# An antibody against the strands and loops of ThiS

The surface covered by this antibody was a patch of short β-strands and adjoining loops, with hydrophobic side chains lying among charged ones. It belonged to the thiamine biosynthesis protein ThiS from Thermodesulfobacteriota, and the binder was an antibody Fv, a pair of heavy and light variable domains.

Target sequence: MDIICNGEQKNISPLTTLQDLALTLGLNPRGIVAELNGKIVEHGSFAEHTLREGDRVELIRFVGGG

Starting design: VH: EVQLQQSGAELVKPGASVKLSCKASGYTLKFNAIHWVKQRPGRGLEWIGRIFSAIGYVKYNEKFKSKATLTVDKPSSTAYMQLSSLTSEDSAVYYCARQEDPDNDNYFYWGQGTTLTVSS VL: QAVVTQESALTTSPGETVTLTCRSSTGAVTYGQSTNWVQEKPDHLFTGLIGGTLNRMPGVPARFSGSLIGNKAALTITGAQTEDEAIYFCALFLNSNWVFGGGTKLTVL

The two are predicted to dock like this:
């Protein structure tokens, strides 16, 4: 199925979650926040969000301020 | 209860710049976004963009990318929108709205609006 | 360019149930899209009503509810009151932008 991730079309497997997507892209979920279809999703909820055909995702890396 | 306080009305000349502010008070979530919206009579509401308060990351509506600059000052909990090279088309009421999604509820809390008048 | 369409005006009476709709030019509104409803009262007083298509914001009266009806998002006011006379906007997240409808002027006579 196709999604738009960070402005680019990506083909992904059915039942792919936000967590799966982040890991596939080589990102650490703890170091990012997501905007899924206009909704703000924190890394602790990534595994609860299964992606759907046509979903629009922006994955945003942040630098921990420590 | 979240409240947003926007800066007062502005009367400015064409070609100038203006910086509008939006101060949040009350309890806020760590990851929220401040959105900016333009309202003109007969033109409805137009989304300008949003900024994530915690990290300063911005997304613009392409229409406004060369007009608006969004920033945030975290210590004061204040978001700003600068509008540049003002024309009469920029005369409008500008709203900020804070997006909070504590349980995927996608709630928006609105400021009172700032009227901008660009006049010769 | 995506367009969000709402009824321009609706008239109801106190105690009646009224439903406002919100349609996308890009296709059916689904539960995967976020739909937000906001009320505008005189002097530019904006109050968020519904987030995420279904979720009534804290402090919003229980008579307001959000739903999907067919291909549209809907705001239903069950037992309308005179203070509900206002302009109601919906917003949809389309093509990575928030897009507002033109607003529905609700008159309560």

All structures and outcomes here were computed rather than measured, with each effect judged by comparing how predicted interfaces scored. Heavy-chain residues carry the prefix H:, light-chain residues carry L:, and target residues have no prefix. Numbering runs sequentially along each chain instead of following an antibody scheme.

At the start, the heavy chain covered the hydrophobic Val33, Ile40, Ile60 and Phe62 and made salt bridges to Glu35 and Glu58. The light chain met the Asn37–Gly38 turn and Arg56. Each round altered the best design so far, called the working design, and was compared with it.

## The strand face and its edges

Round 1 introduced H:p.Gln99Gly, which was predicted to weaken binding greatly. H:Gln99, in CDR-H3, had hydrogen-bonded to the backbone of Gly38 while resting against Ile40. Glutamine can do both because its polar amide sits at the end of a short hydrocarbon stem. Glycine has no side chain and also makes a loop more flexible, and either could explain why the variant had no reliable placement on the target. The change was dropped.

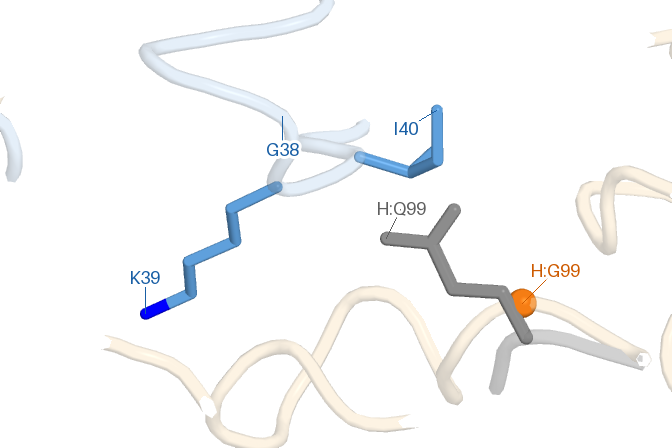
H:p.Gln99Gly is shown beside Gly38, Lys39 and Ile40, with the old side chain in gray, the new one in orange and target residues in blue. Throughout, dashed lines are the polar contacts of just the one model drawn; the text follows the consensus of the predictions, so the two can differ.

Round 2 combined H:p.Phe31Lys/L:p.Phe93Thr, and the result was far inferior by the score. H:Phe31 in CDR-H1 had lain against Val33, Glu42 and Phe62, while L:Phe93 in CDR-L3 had covered Asn37 and Gly38. A flexible, charged lysine and a small threonine both lack the broad face of an aromatic ring, so packing probably suffered. The complex could not be modelled with confidence, and the loss could not be assigned to either change alone. Both phenylalanines stayed.

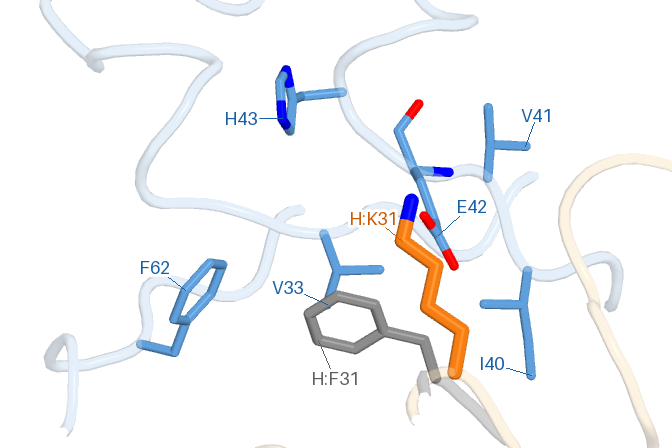
H:p.Phe31Lys is shown near Val33, Glu42 and Phe62, with the variant laid onto the earlier design's pose.

In round 3, H:p.Ala33Pro/H:p.Phe52Tyr proved inferior by the score. H:Ala33 had only grazed Ile40, whereas H:Phe52 in CDR-H2 had nestled among Val33, Ile40 and Ile60. Tyrosine may have brought a hydroxyl into that oily site without a partner, or proline may have distorted CDR-H1. The predicted arrangement was too uncertain to distinguish these possibilities, and the pair was discarded.

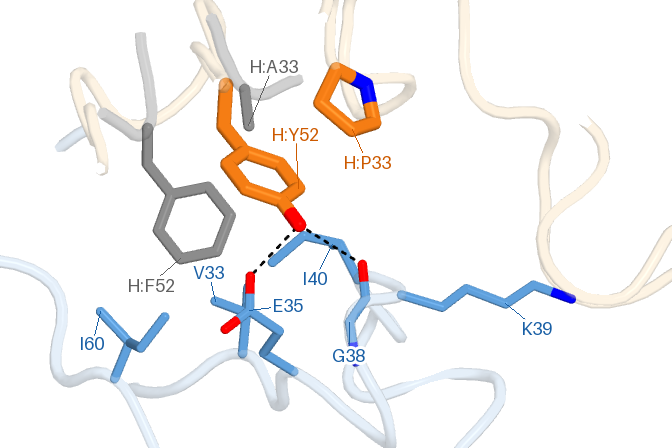
H:p.Ala33Pro/H:p.Phe52Tyr is shown with Val33, Ile40 and Ile60.

The changes of round 4, H:p.Arg50Val/L:p.Ser96Ala, were predicted to weaken binding. H:Arg50 in CDR-H2 had formed salt bridges with Glu35 and Glu58, which a short, uncharged valine cannot do. L:Ser96 in CDR-L3 had merely brushed Arg56. The arginine therefore seemed the likelier source of the loss, although the changes were made together and gave no dependable model of the complex. The starting sequence remained the working design.

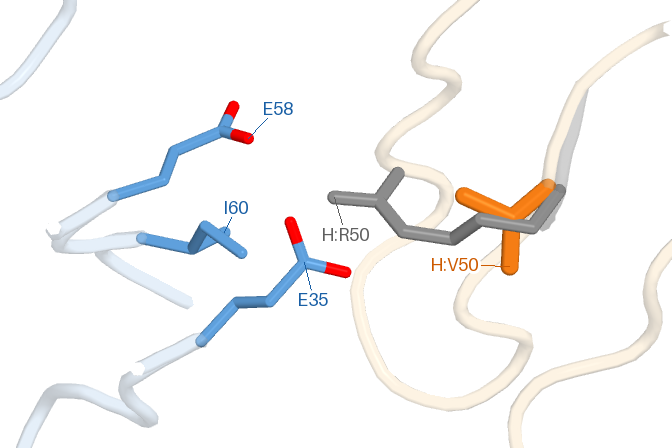
H:p.Arg50Val is shown with Glu35, Glu58 and Ile60, the variant being superimposed on the earlier design's pose.

Round 5 made the single change H:p.Phe31Trp, and it was superior by the score. Tryptophan lay against the same Val33, Glu42 and Phe62 as phenylalanine had. Its larger double ring plausibly covered them more fully, an improvement in fit that needs no new partner. Elsewhere, H:Asp101 began to pack against Ile40, and H:Asn104 stopped packing against Lys39. This variant became the working design.

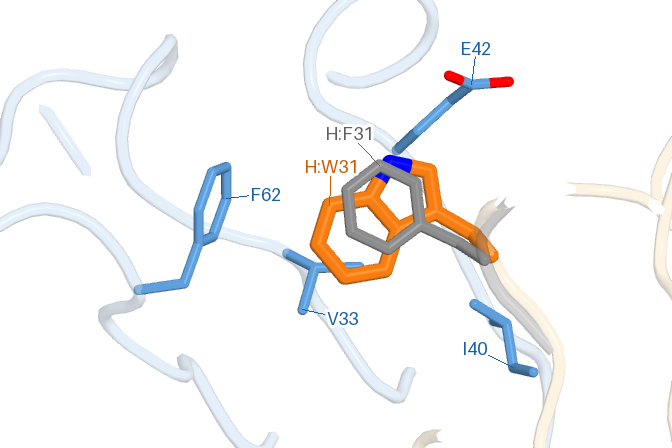
H:p.Phe31Trp is shown against Val33, Glu42 and Phe62.

With H:p.Ile55Val in round 6, predicted binding weakened. H:Ile55 in CDR-H2 had touched Phe62, and valine, one carbon smaller, still did. However, H:Phe52 lost its contact with Val33, and L:Asn95 lost its hydrogen bond to Arg56. The extra bulk of isoleucine may have helped to seat the binder as a whole, so that trimming it was felt at a distance. Isoleucine was retained.

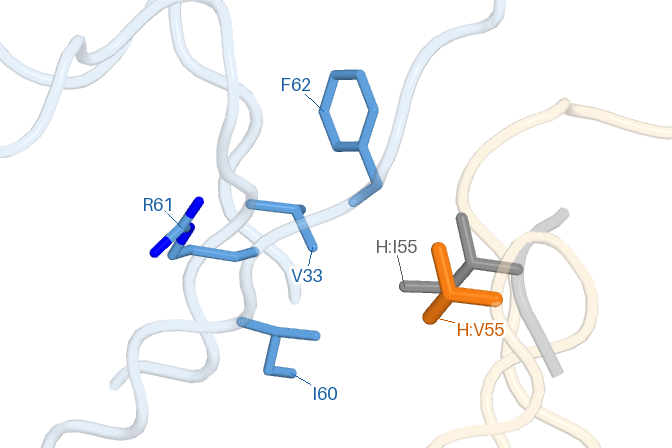
H:p.Ile55Val is shown near Val33, Ile60 and Phe62.

## Arg56 and the Gly38 backbone

Round 7 brought in L:p.Ser96Leu, which came out inferior by the score. Despite its size, leucine made no more than the glancing contact with Arg56 that serine had, and L:Asn95 lost its hydrogen bond to that arginine. H:Asn104 also shifted, giving up a hydrogen bond to His49 to bond with and pack against Lys39. A hydrocarbon side chain probably offered the charged arginine nothing to make up for the lost polar contact. The change was not kept.

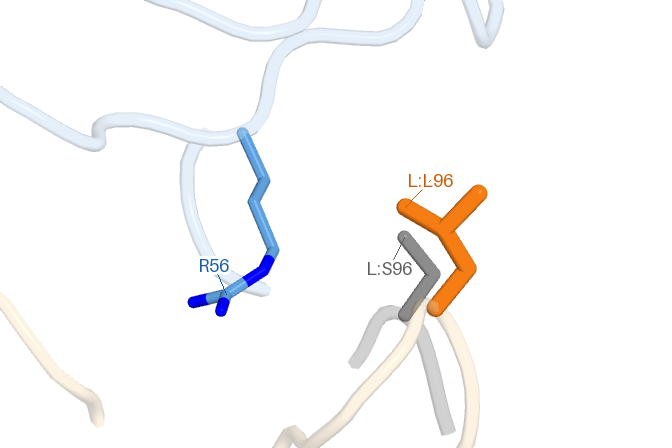
L:p.Ser96Leu is shown next to Arg56.

Round 8 tested H:p.Gln99Asn, and a large weakening of binding was predicted. Asparagine keeps the amide of glutamine but is one methylene shorter. As with glycine, no trustworthy placement emerged. The two results together suggested that an amide alone was not enough, and that the side chain needed its full length to reach the Gly38 backbone while lying against Ile40. Glutamine stayed.

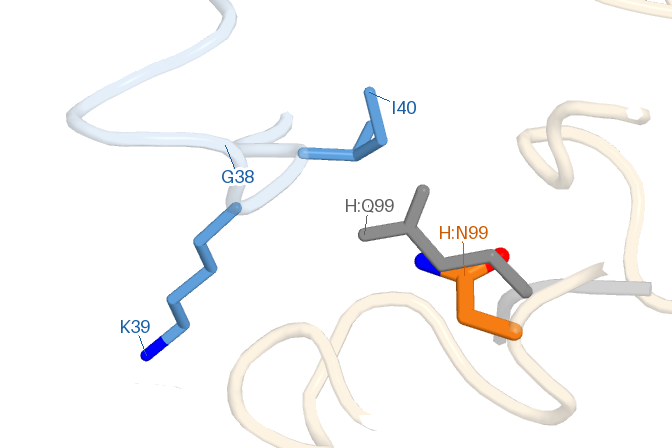
H:p.Gln99Asn is shown beside Gly38, Lys39 and Ile40.

In round 9, L:p.Ser96Asp was predicted to strengthen binding. Where serine had hardly reached Arg56, aspartate packed against it and formed a salt bridge. The hydrogen bond from L:Asn95 to Arg56 disappeared, just as it had with leucine. The likely difference was that aspartate replaced it with a pairing of opposite charges, which suits the guanidinium group of arginine. L:Asp96 joined H:Trp31 in the working design.

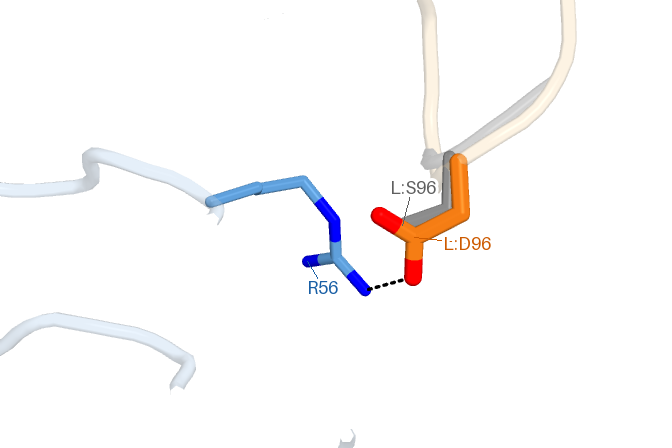
L:p.Ser96Asp is shown next to Arg56.

## The central strands and Lys39

Round 10 paired H:p.Phe52Trp/H:p.Asn104Asp, a combination that was much inferior by the score. H:Phe52 had been sitting among Val33, Ile40 and Ile60, and H:Asn104 in CDR-H3 had been resting against His49. Tryptophan may have been too bulky for that site, even though it suited H:31, or the new negative charge may have unsettled CDR-H3. With no convincing model of the complex and no separate test of either change, the cause stayed open. Neither was carried forward.

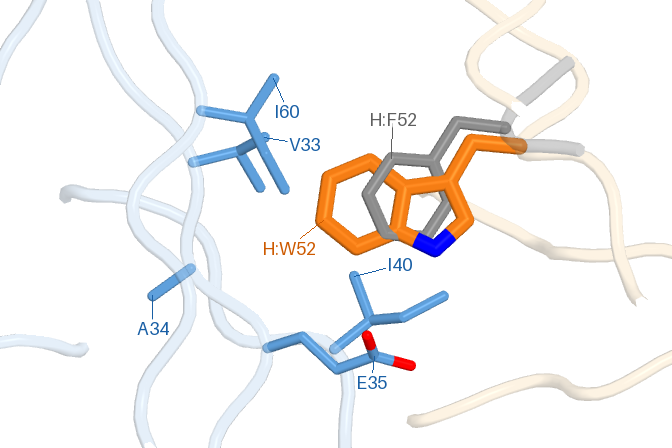
H:p.Phe52Trp is shown with Val33, Glu35, Ile40 and Ile60.

The change in round 11, H:p.Asn106Arg, was predicted to weaken binding sharply. This CDR-H3 position packed against Lys39 both before and after, but it now placed a long, positive side chain next to a positive lysine. H:Asp101 left Ile40 to pack against Lys39, and H:Asp103 gained a backbone hydrogen bond to that lysine. Meanwhile, L:Gly32 lost its backbone hydrogen bond to Asn37, and L:Trp98 came away from Gly38. Repulsion or crowding may have rearranged the loop and loosened the light chain's hold on the turn. Asparagine remained in place.

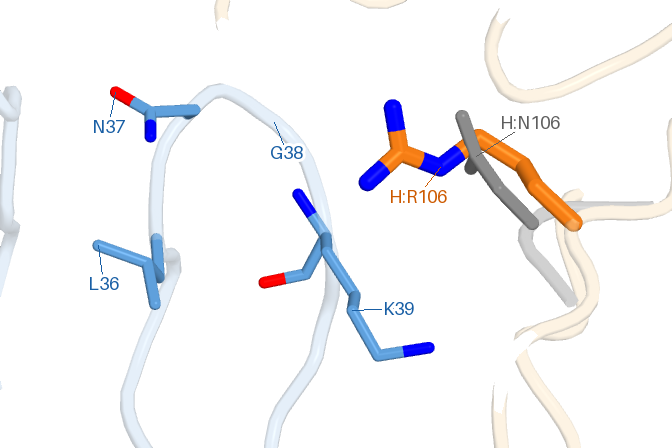
H:p.Asn106Arg is shown beside Asn37, Gly38 and Lys39.

Round 12 substituted H:p.Arg50His, leaving the design far inferior by the score. Histidine is shorter than arginine and mostly uncharged at neutral pH, so it was unlikely to preserve the salt bridges to Glu35 and Glu58. The binder could not be placed with confidence. This time the arginine had been changed alone, which supported the suspicion from round 4 that the acidic pair needed a long, positive partner. H:Arg50 was kept.

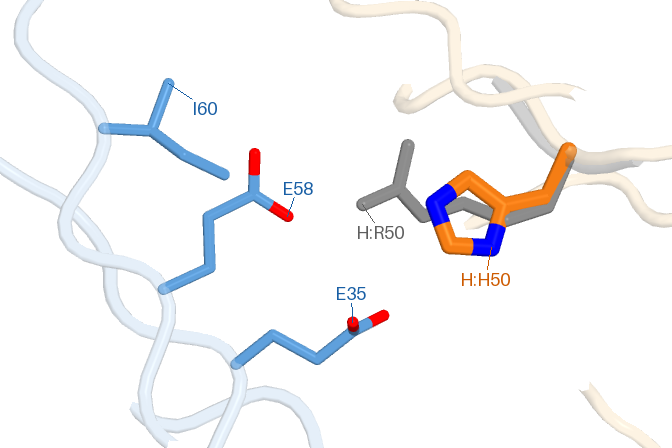
H:p.Arg50His is shown with Glu35, Glu58 and Ile60, after laying the variant onto the earlier design's pose.

## From the Asn37 turn to the C-terminal tail

Round 13 joined H:p.Asp101Asn/L:p.Gly32Ser, and the pair was predicted to strengthen binding greatly. In CDR-H3, H:Asn101 still hydrogen-bonded to the backbone of Ile40, though it no longer packed against that residue. In CDR-L1, L:Ser32 preserved the backbone hydrogen bond to Asn37 and added a hydrogen bond to Asp55. H:Asn104 also gained a hydrogen bond to Lys39.

A neutral amide, which can both donate and accept hydrogen bonds, may suit an exposed stretch of backbone better than a carboxylate does. Serine, for its part, offered a hydroxyl to the acidic Asp55 where glycine had offered nothing. Either or both could have produced the gain, and both entered the working design.

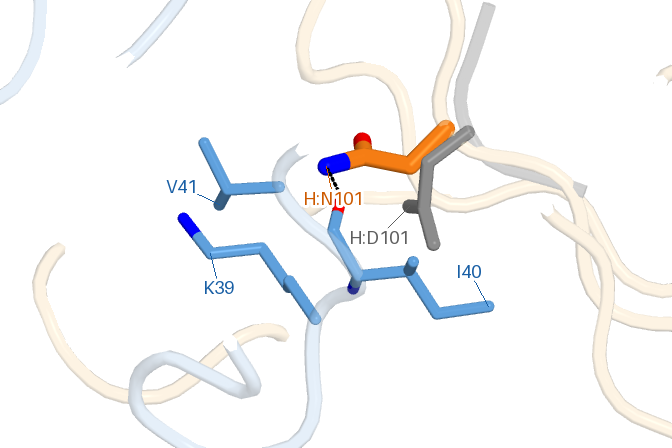
H:p.Asp101Asn is shown alongside Lys39, Ile40 and Val41.

Round 14 restored the original residue with H:p.Trp31Phe, and the variant was markedly inferior by the score. Phenylalanine still touched Val33, Glu42 and Phe62, and H:Asn101 even gained packing against Ile40, so the contacts alone did not explain the loss. The result did agree with round 5: in both backgrounds the larger ring was favored, perhaps because it covered more of the same surface. Tryptophan stayed.

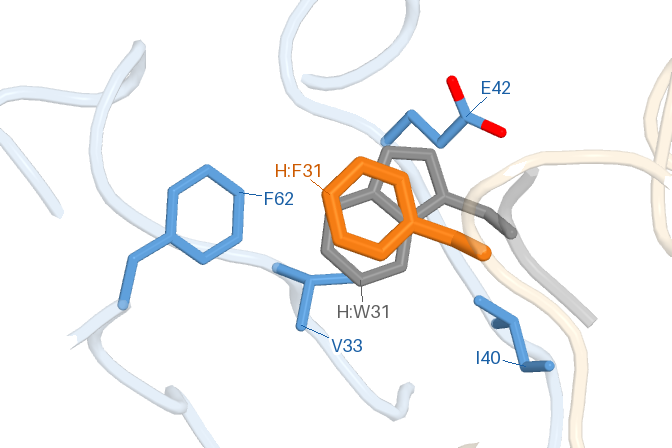
H:p.Trp31Phe is shown against Val33, Ile40, Glu42 and Phe62.

In round 15, H:p.Lys30Thr left the score essentially unchanged. H:Lys30 in CDR-H1 had hydrogen-bonded to the backbone of Gly66 at the end of the target chain, whereas the shorter threonine made no persistent contact with the target. A bond between a flexible lysine and a glycine-rich tail is probably exposed to water and worth little. The working design kept its lysine.

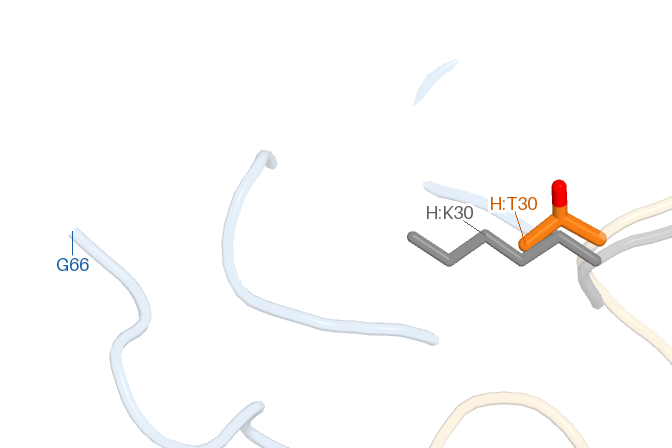
H:p.Lys30Thr is shown near Gly66.

## The whole interface

The best design overall was the one from round 13, carrying H:p.Phe31Trp/H:p.Asp101Asn/L:p.Gly32Ser/L:p.Ser96Asp. It was far superior to the starting design by the score, and its interface was predicted with confidence.

Final design: VH: EVQLQQSGAELVKPGASVKLSCKASGYTLKWNAIHWVKQRPGRGLEWIGRIFSAIGYVKYNEKFKSKATLTVDKPSSTAYMQLSSLTSEDSAVYYCARQENPDNDNYFYWGQGTTLTVSS VL: QAVVTQESALTTSPGETVTLTCRSSTGAVTYSQSTNWVQEKPDHLFTGLIGGTLNRMPGVPARFSGSLIGNKAALTITGAQTEDEAIYFCALFLNDNWVFGGGTKLTVL

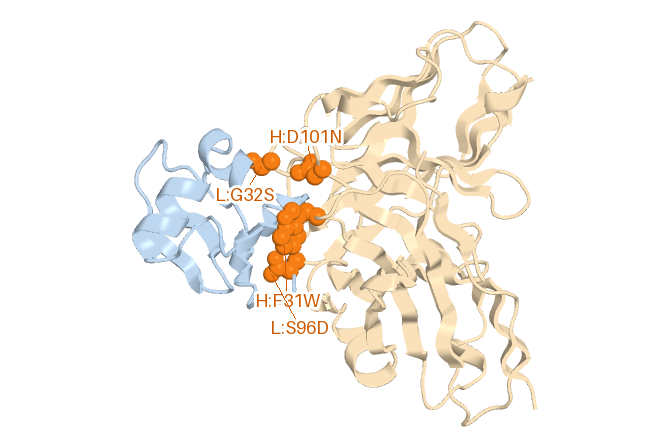
The whole final complex is shown with the target in pale blue, the binder in pale orange and the side chains that differ from the start as orange spheres.

On the hydrophobic face, the predictions favored closely fitted nonpolar side chains: tryptophan at H:31 over Val33, Glu42 and Phe62, and isoleucine at H:55 against Phe62. Phenylalanine at H:52 covered Val33, Ile40 and Ile60, although its replacements were tested only in pairs. L:Phe93 and L:Trp98 covered the turn around Gly38, but neither was varied alone.

At the charged sites, the predictions favored opposite charges, with arginine at H:50 facing Glu35 and Glu58 and aspartate at L:96 facing Arg56. H:Lys59 and H:Tyr57 also engaged the acidic patch but were never changed. Along the backbone from Asn37 to Ile40, they favored neutral hydrogen-bonding groups: a full-length glutamine at H:99 and, as a pair, asparagine at H:101 and serine at L:32. The bond from H:30 to the tail appeared dispensable.

The changes to avoid, by these predictions, were smaller side chains at H:31, H:55 or H:99, loss of the long positive side chain at H:50, leucine at L:96 beside Arg56, and arginine at H:106 beside Lys39.